Mutational analysis of an antibody Fv designed against MraZ

The site on MraZ, a transcriptional regulator from Actinomycetota, poses a mixed chemical problem. Aromatic side chains lie among acidic and basic residues and exposed backbone, so a binder has to cover nonpolar surface while finding partners for the polar groups it buries. All structures and binding effects described here are computational predictions, not experimental measurements.

Target sequence: MFLGEAEHSLDAKGRVILPVKYRDQLKEGAYIVKGKGGCLFIYASEEFEGVARQVRDQSRRGETELQAARTFFAGAEPITPDKQGRVAIPQHLRTYADLDRDVVVAGVFSRIEVWDRQRWRERDQRGDQSLTESSNLPEFGI

Starting Fv: VH: EVQLVESGGGLVQPGGSLRLSCAASGFMILLYKIHWVRQAPGKGLEWVAVIDSRRDTTAYADSVKGRFTISADTSKNTAYLQMNSLRAEDTAVYYCARTRTPDKLVLAYWGQGTLVTVSS VL: DIQMTQSPSSLSASVGDRVTITCRASQDIDDELAWYQQKPGKAPKLLIYSADDLQSGVPSRFSGSGSGTDFTLTISSLQPEDFATYYCQQADELPLTFGQGTKVEIK

Computed backbone of the complex, before any changes:
């Protein structure tokens, strides 16, 4: 389970340090994939297997789902944090997410998200507005 | 629990063929590299082949190139080693193995091995 | 291809001894080295990965060290179940290559 966020920088080799609290969960391997909204998702390998099975099952429902599955798997790259807790982000994924030096590493329950810092601020501002304007929040007995 | 179970070993004459199977459970072979490693009686370990089912790539040791073909059926979660033009020096216990992590080459999970004997 | 030279090829030791096995790569492999234990009739068992990281479930009397070309496996206090053959493996590139093995026997 991944929670919280932290601002980090990519180094010259495209590596980002992961928060210490995430590292043990990824030491058996992880996958980094293209994320909805122009970010990257990092899953621990065991969690990714569950996600992969769901995507594979959905691909059998029609052509749209099949094309989405092909894009999902074609973009997935295996990674493992190094001894300093860094992961190297492949260039094609850095390009997809428009990553420069400044990034945000955010825990989103079952996955880690990596965002360009500016795009994260814009998404964070939009998300805050959605919370204040939406009835999606659980308001049971409050 | 990660498990690998080899099968298909046996006695075969020189020049013959044999197909080994590696049935995997507890993980998807689509997401990991599967290797074959062999060990001749009383000898050390020799890497034979690898398949990366996600990238659809293979590689082989020079001693088996052109004679052996590694493959996988991801729907059956099973890897195969087709061995053709077998020679006496191919006599070994054949292990299939999975890497510790999807991106590295360290072999953490091994099957029990299956014996292939090539003799007249 | 990366050649792995393991030393010694065999050794005799008593329970409680400190045992040291060395492995040398023909080129710099950084820390991409693994150590395996193999008992007769069994598959190899991973002990150490990344030169010095202990695999889950492996007793702490096993340790690894080294980087670049020279690596060491140490058993701090040999136990009866540790009499086996030990292999190093470079995990830097294909083809995977192993040391020739070190047989550890009861003295």
């Amino acid at each position: 389970m991944f929670l919280g966020e932290a601002e980090h920088s990519l180094d010259a080799k495209g590596r980002v340090i992961l928060p210490v609290k995430y590292r043990d969960q990824l030491k058996e391997g992880a996958y980094i994939v293209k994320g909805k909204g122009g970010c990257l998702f990092i899953y621990a390998s065991e969690e990714f297997e569950g996600v992969a099975r769901q995507v594979r099952d959905q691909s059998r429902r029609g052509e749209t789902e099949l094309q989405a599955a092909r894009t999902f798997f074609a973009g997935a790259e295996p990674i493992t944090p190094d001894k300093q807790g860094r992961v190297a982000i492949p260039q094609h994924l850095r390009t997809y997410a428009d990553l420069d030096r400044d990034v945000v590493v955010a825990g989103v329950f079952s996955r880690i998200e990596v965002w360009d810092r500016q795009r994260w601020r814009e998404r964070d501002q939009r998300g805050d507005q959605s919370l204040t304007e939406s009835s999606n929040l659980p308001e049971f007995g409050i | 629990e990660v498990q690998l179970v080899e099968s298909g070993g046996g006695l075969v004459q020189p020049g013959g063929s044999l197909r080994l199977s590696c049935a995997a459970s507890g993980f998807m072979i689509l997401l990991y590299k599967i290797h074959w490693v062999r060990q001749a009686p009383g000898k050390g370990l020799e890497w034979v082949a690898v398949i990366d089912s996600r990238r659809d790539t293979t590689a082989y040791a020079d001693s088996v190139k052109g004679r052996f073909t590694i493959s996988a059926d991801t729907s059956k979660n099973t890897a195969y080693l087709q061995m053709n033009s077998l020679r006496a020096e191919d006599t070994a216990v054949y292990y299939c193995a999975r890497t510790r992590t999807p991106d590295k080459l360290v072999l953490a999970y091994w099957g029990q091995g299956t014996l292939v004997t090539v003799s007249s | 291809d990366i050649q792995m030279t393991q030393s010694p090829s065999s050794l005799s030791a008593s329970v409680g001894d400190r045992v040291t096995i060395t492995c040398r790569a023909s080129q710099d492999i950084d820390d991409e080295l693994a150590w395996y234990q193999q008992k007769p009739g069994k598959a190899p068992k991973l002990l150490i990965y990344s030169a010095d990281d202990l695999q889950s479930g492996v007793p702490s009397r096993f340790s690894g060290s080294g980087s670049g070309t020279d690596f060491t496996l140490t058993i701090s206090s040999l136990q009866p179940e540790d009499f086996a053959t030990y292999y190093c493996q470079q995990a830097d590139e294909l083809p995977l290559t192993f040391g020739q093995g070190t047989k550890v026997e009861i003295k």

Numbering is sequential along each chain, and binder residues are always marked VH or VL. At the start, VH Met28 and VH Leu31 lie against the target helix bearing Glu49 and Ala52. CDR-H2 meets target Ala76 and Glu77, CDR-H3 spans the segments around target Glu28 and Thr80, and VL surrounds target Lys83. Each round mutates the best design so far, called the template, and is judged against it.

Round 1. In the variant carrying VH L31Y, Y32S and P102A with VL D52K, the predicted interaction with the target is greatly weakened. No reliable pose emerges, so explanations rest on the old contacts. Tyrosine may crowd the place VH Leu31 occupies beside target Tyr31 and Phe48, and VL D52K puts a positive charge where aspartate pairs with target Lys83. The individual effects cannot be separated.

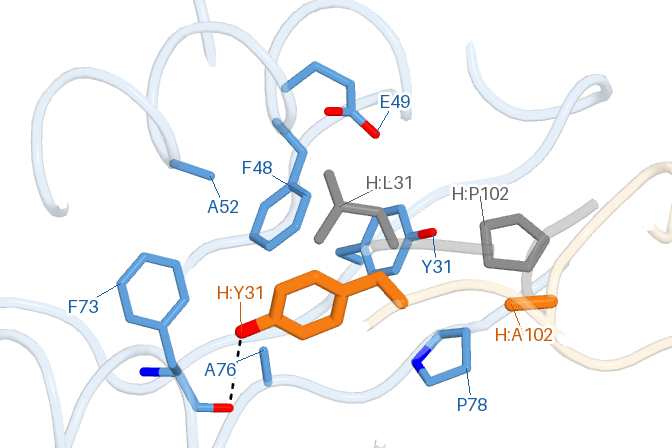
VH L31Y and P102A near target Tyr31, Phe48 and Pro78, with old side chains gray, new ones orange and target residues blue. Each close-up shows one of several predicted models, with close polar atoms joined by dashes; some don't hold up in repeat predictions, and the text doesn't count them.

Round 2. Were the binder to take on VH R100H, the expected result would be weaker binding. The arginine, in CDR-H3, hydrogen-bonds to the backbone of target Lys27 and forms a salt bridge with target Glu28. Histidine, shorter and mostly neutral, only grazes these residues. A new hydrogen bond from VH Tyr109 to target Glu28 apparently does not compensate.

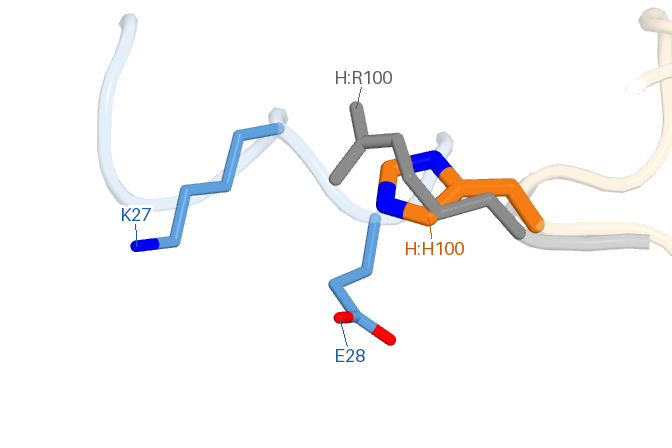
VH R100H beside target Lys27 and Glu28.

Round 3. Against the template, VH L31F and R54Q with VL S50A and D52S are predicted to leave the Fv a much poorer binder. The variant cannot be placed with confidence. Phenylalanine may be too bulky to replace VH Leu31, while the bond from VH Arg54 to the target Ala76 backbone and the salt bridge from VL Asp52 to target Lys83 are both plausible losses.

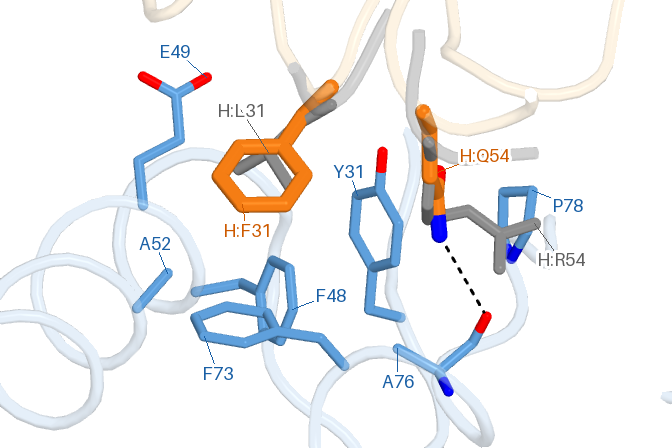
VH L31F and R54Q with target Tyr31, Phe48, Phe73 and Ala76.

Round 4. The VH L31N variant probably binds far worse, according to the model, which finds no dependable pose. In the template, this CDR-H1 leucine rests against target Tyr31, Phe48, Glu49 and Ala52, and its backbone hydrogen-bonds to target Tyr31. Asparagine is similar in size but polar, so this single mutation suggests that the patch needs a hydrophobic partner.

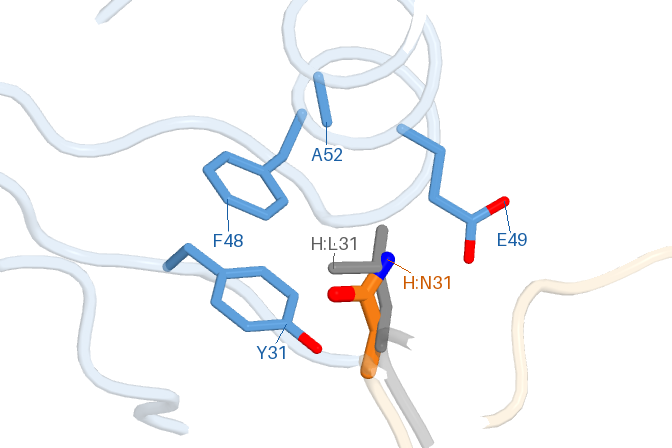
VH L31N among target Tyr31, Phe48, Glu49 and Ala52.

Round 5. Per the model, VH P102Y probably lowers affinity for the target sharply. The proline lies against target Tyr31 and restricts the CDR-H3 backbone. The variant's binding mode is unresolved, but tyrosine may both overfill the space and loosen the loop.

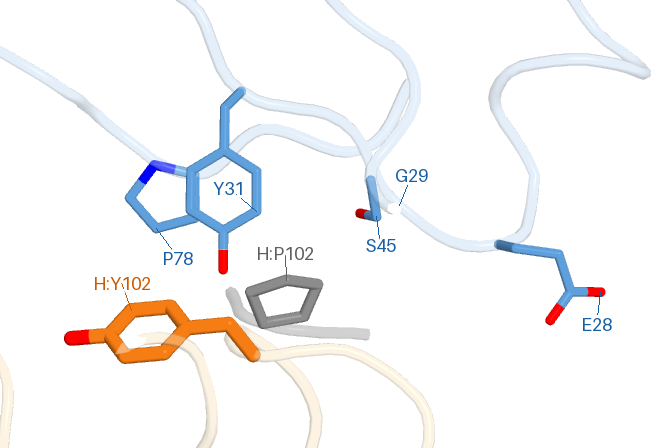
VH P102Y near target Gly29, Tyr31 and Pro78.

Round 6. With VH F27Y, M28S and R54T, the modelled interaction is much weaker and has no well-defined geometry. VH Phe27 only brushes target Glu49, whereas VH Met28 stretches along target Glu49, Ala52 and Arg53, a surface serine is probably too small to cover. Threonine may also fall short of the target Ala76 backbone that VH Arg54 reaches. No one mutation can be singled out.

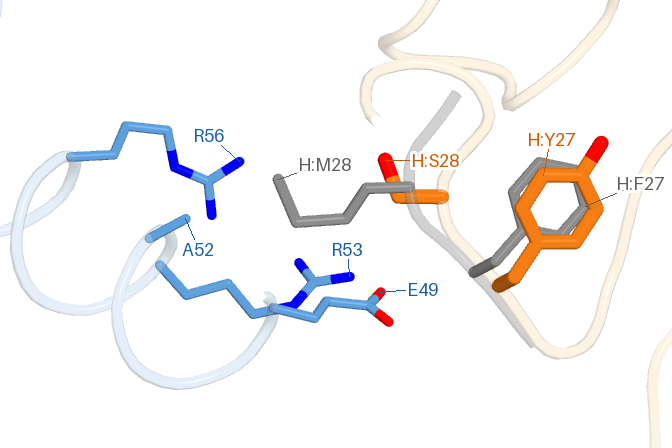
VH M28S and F27Y beside target Glu49, Ala52, Arg53 and Arg56.

Round 7. Were the binder to adopt VH R55Y and R100H with VL D31W, binding would be expected to decline. VH Tyr55 reduces a salt bridge with target Glu77 to a hydrogen bond, while VL Trp31 leans on target Lys83 as the aspartate does. VH His100 touches target Glu28 but lacks arginine's polar contacts. VH Tyr109 again bonds to target Glu28, and VH Asp103 loses its packing against target Thr80. Given round 2, the histidine could account for the decline.

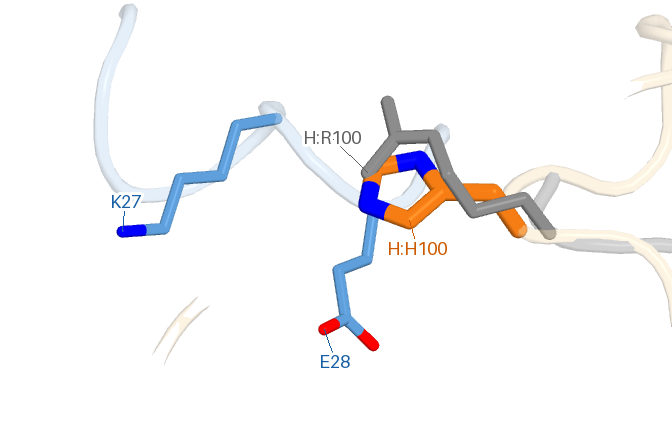
VH R100H with target Lys27 and Glu28.

Round 8. Relative to the template, VH L31H, Y32L, R100P and D103E are predicted to make a far poorer binder, with no trustworthy pose. VH Asp103 fits against target Pro78, Ile79 and Thr80, hydrogen-bonding to the threonine's backbone and side chain, and the longer glutamate may miss that geometry. Putting a polar ring in place of VH Leu31 and removing the donors of VH Arg100 may also contribute.

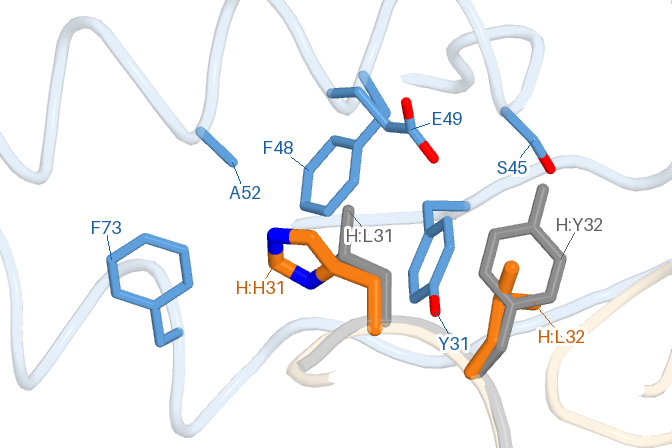
VH L31H and Y32L, laid onto the template's pose, near target Tyr31, Ser45, Phe48 and Glu49.

Round 9. The VH Y32L variant is expected to bind the target worse. The tyrosine makes only glancing contact with target Tyr31, Ser45 and Glu49, and leucine retains just the first of these. The VH Met28 backbone meanwhile gains a hydrogen bond to target Glu49. These contacts do not readily explain the loss, although the ring may help to shape CDR-H1.

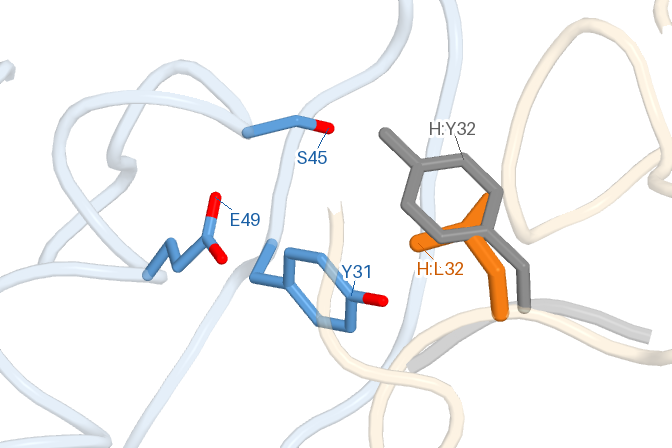
VH Y32L near target Tyr31, Ser45 and Glu49.

Round 10. Per the model, VH T101N probably boosts affinity for the target. Asparagine keeps threonine's packing against target Glu28 and Gly29 and adds hydrogen bonds to the target Lys27 backbone and to target Thr80. VH Lys104 also settles against target Thr80. The amide reaches farther than a hydroxyl, which seems to let it link the two target segments. This variant replaces the starting design as the template.

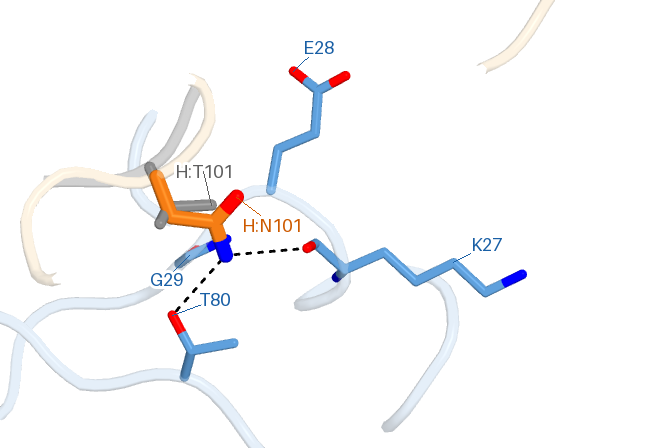
VH T101N with target Lys27, Glu28, Gly29 and Thr80.

Round 11. In the VH P102H variant, the computed interaction is severely weakened, and no convincing complex forms. In the current template the proline contacts target Pro78 as well as target Tyr31. Histidine fares as tyrosine does in round 5, consistent with a need for proline's compactness, its rigidity or both.

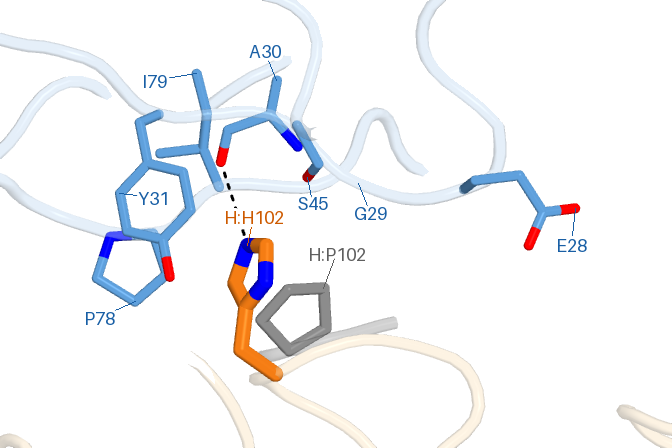
VH P102H near target Gly29, Tyr31, Pro78 and Ile79.

Round 12. Were the binder to acquire VH R54Y, R55H, R100T and D103M, the predicted result would be a large loss of binding. The pose is uncertain, but the mutations remove much polar chemistry at once. In the template, VH Arg54 and VH Arg55 pair with target Glu77, VH Arg100 bonds to the target Lys27 backbone, and VH Asp103 makes hydrogen bonds to target Thr80 that methionine is unlikely to reproduce.

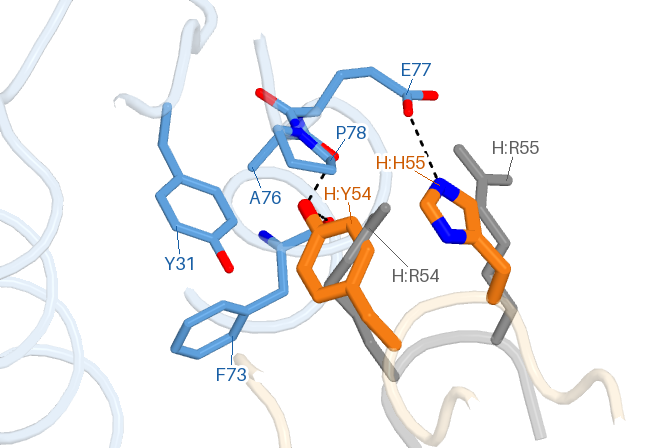
VH R54Y and R55H near target Tyr31, Ala76, Glu77 and Pro78.

Round 13. Against the template, VH I29L, K33P, R54L and T58I are predicted to leave the Fv a better binder. VH Leu54 gives up arginine's bonds to the target Ala76 backbone and target Glu77, but keeps contact with target Tyr31 and adds target Phe73. VH Arg55 exchanges its salt bridge with target Glu77 for packing against target Pro78. Covering nonpolar surface may be worth more here than pairing charges. However, the other mutated positions, which have no stable target contact before or after, could act through loop shape. All four mutations enter the template.

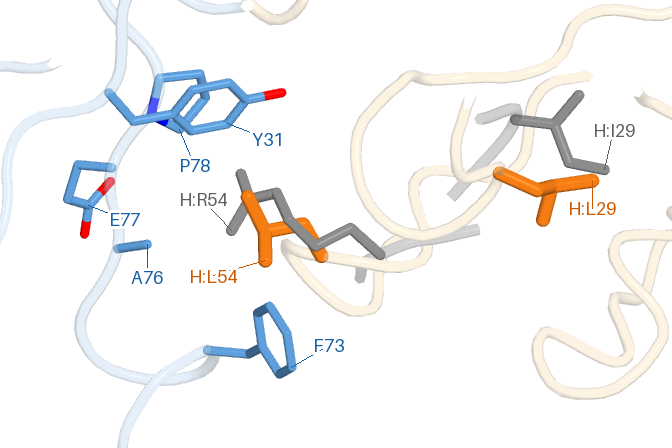
VH R54L and I29L with target Tyr31, Phe73, Ala76 and Glu77.

Round 14. The variant with VH G26W, M28L, Y32Q and N101E probably binds much worse, by the model's estimate. VH Leu28 keeps the backbone hydrogen bond to target Glu49 but loses methionine's contact with target Ala52 and Arg56. VH Glu101 lacks asparagine's hydrogen bonds and brings a like charge next to target Glu28. VH Trp26 and VH Gln32 stay marginal to the interface. Elsewhere, VH Tyr109 gains a bond to target Glu28, and VH Asp103 loses packing against target Thr80. VH positions 28 and 101 are the likeliest causes, though neither is isolated.

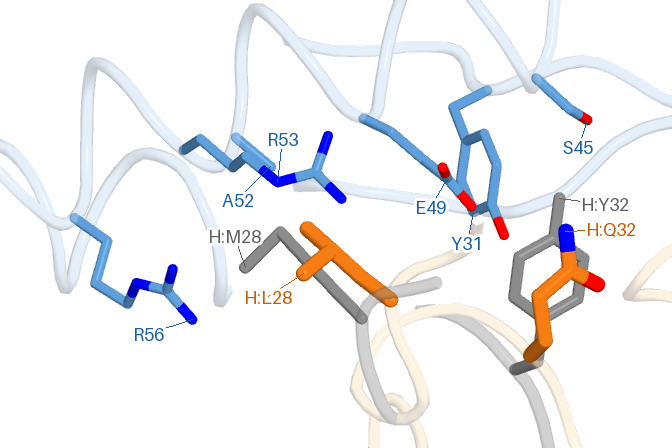
VH M28L and Y32Q beside target Tyr31, Glu49, Ala52, Arg53 and Arg56.

Round 15. Per the model, VL E93S probably does not alter affinity appreciably. Neither glutamate nor serine at this CDR-L3 position makes lasting contact with the target, which fits a neutral result. The template is unchanged.

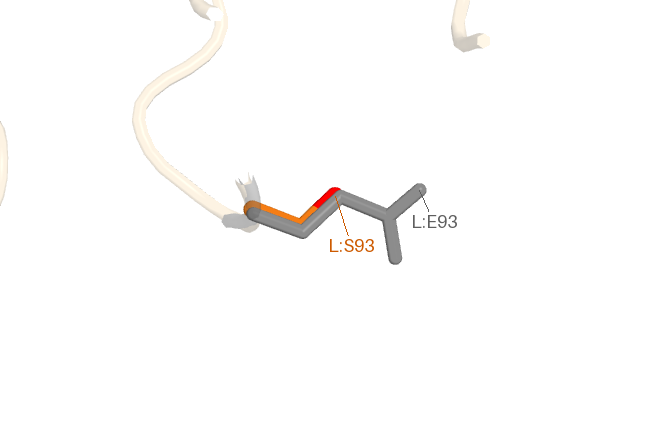
VL E93S, with no target residue close enough to be drawn.

Round 16. In the variant combining VH D56G and L105N with VL E93S, the predicted interaction is strengthened. None of these positions engages the target consistently before or after, so contacts do not explain the gain. Since VL E93S is about neutral alone, the VH mutations may be involved, perhaps by adjusting CDR-H2 or CDR-H3 conformation. All three are carried forward.

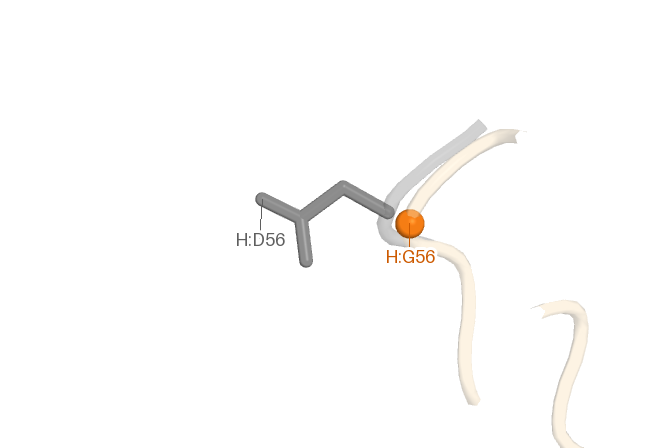
VH D56G, with no target residue near enough to be shown.

The round 16 design is the best overall and is predicted to bind far better than the start, through a confidently modelled interface. It carries VH I29L, K33P, R54L, D56G, T58I, T101N and L105N, together with VL E93S.

Final Fv: VH: EVQLVESGGGLVQPGGSLRLSCAASGFMLLLYPIHWVRQAPGKGLEWVAVIDSLRGTIAYADSVKGRFTISADTSKNTAYLQMNSLRAEDTAVYYCARTRNPDKNVLAYWGQGTLVTVSS VL: DIQMTQSPSSLSASVGDRVTITCRASQDIDDELAWYQQKPGKAPKLLIYSADDLQSGVPSRFSGSGSGTDFTLTISSLQPEDFATYYCQQADSLPLTFGQGTKVEIK

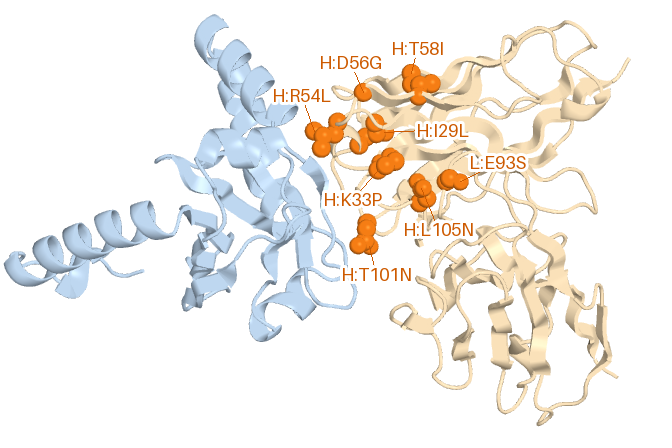
The final complex, with the target pale blue, the binder pale orange and side chains that differ from the start as orange spheres.

Overall, the predictions favor aliphatic side chains over target Tyr31, Phe48 and Phe73, supplied by leucines at VH positions 30, 31 and 54, and a long, flexible VH Met28 along the neighbouring helix. In CDR-H3 they favor a compact VH Pro102 flanked by hydrogen-bonding residues: VH Arg100 for the target Lys27 backbone, VH Asp103 for target Thr80, and VH Asn101 for both. Aspartates at VL positions 31, 52 and 53 complement target Lys83, assisted by the VL Ser50 backbone.

Single mutations argue against a polar amide at VH 31, aromatic rings at VH 102, histidine at VH 100 and leucine in place of VH Tyr32. With less certainty, because the mutations come in groups, the predictions also disfavor aromatic residues at VH 31, shorter side chains at VH 28, an acid at VH 101, and replacement of VH Asp103 or VL Asp52.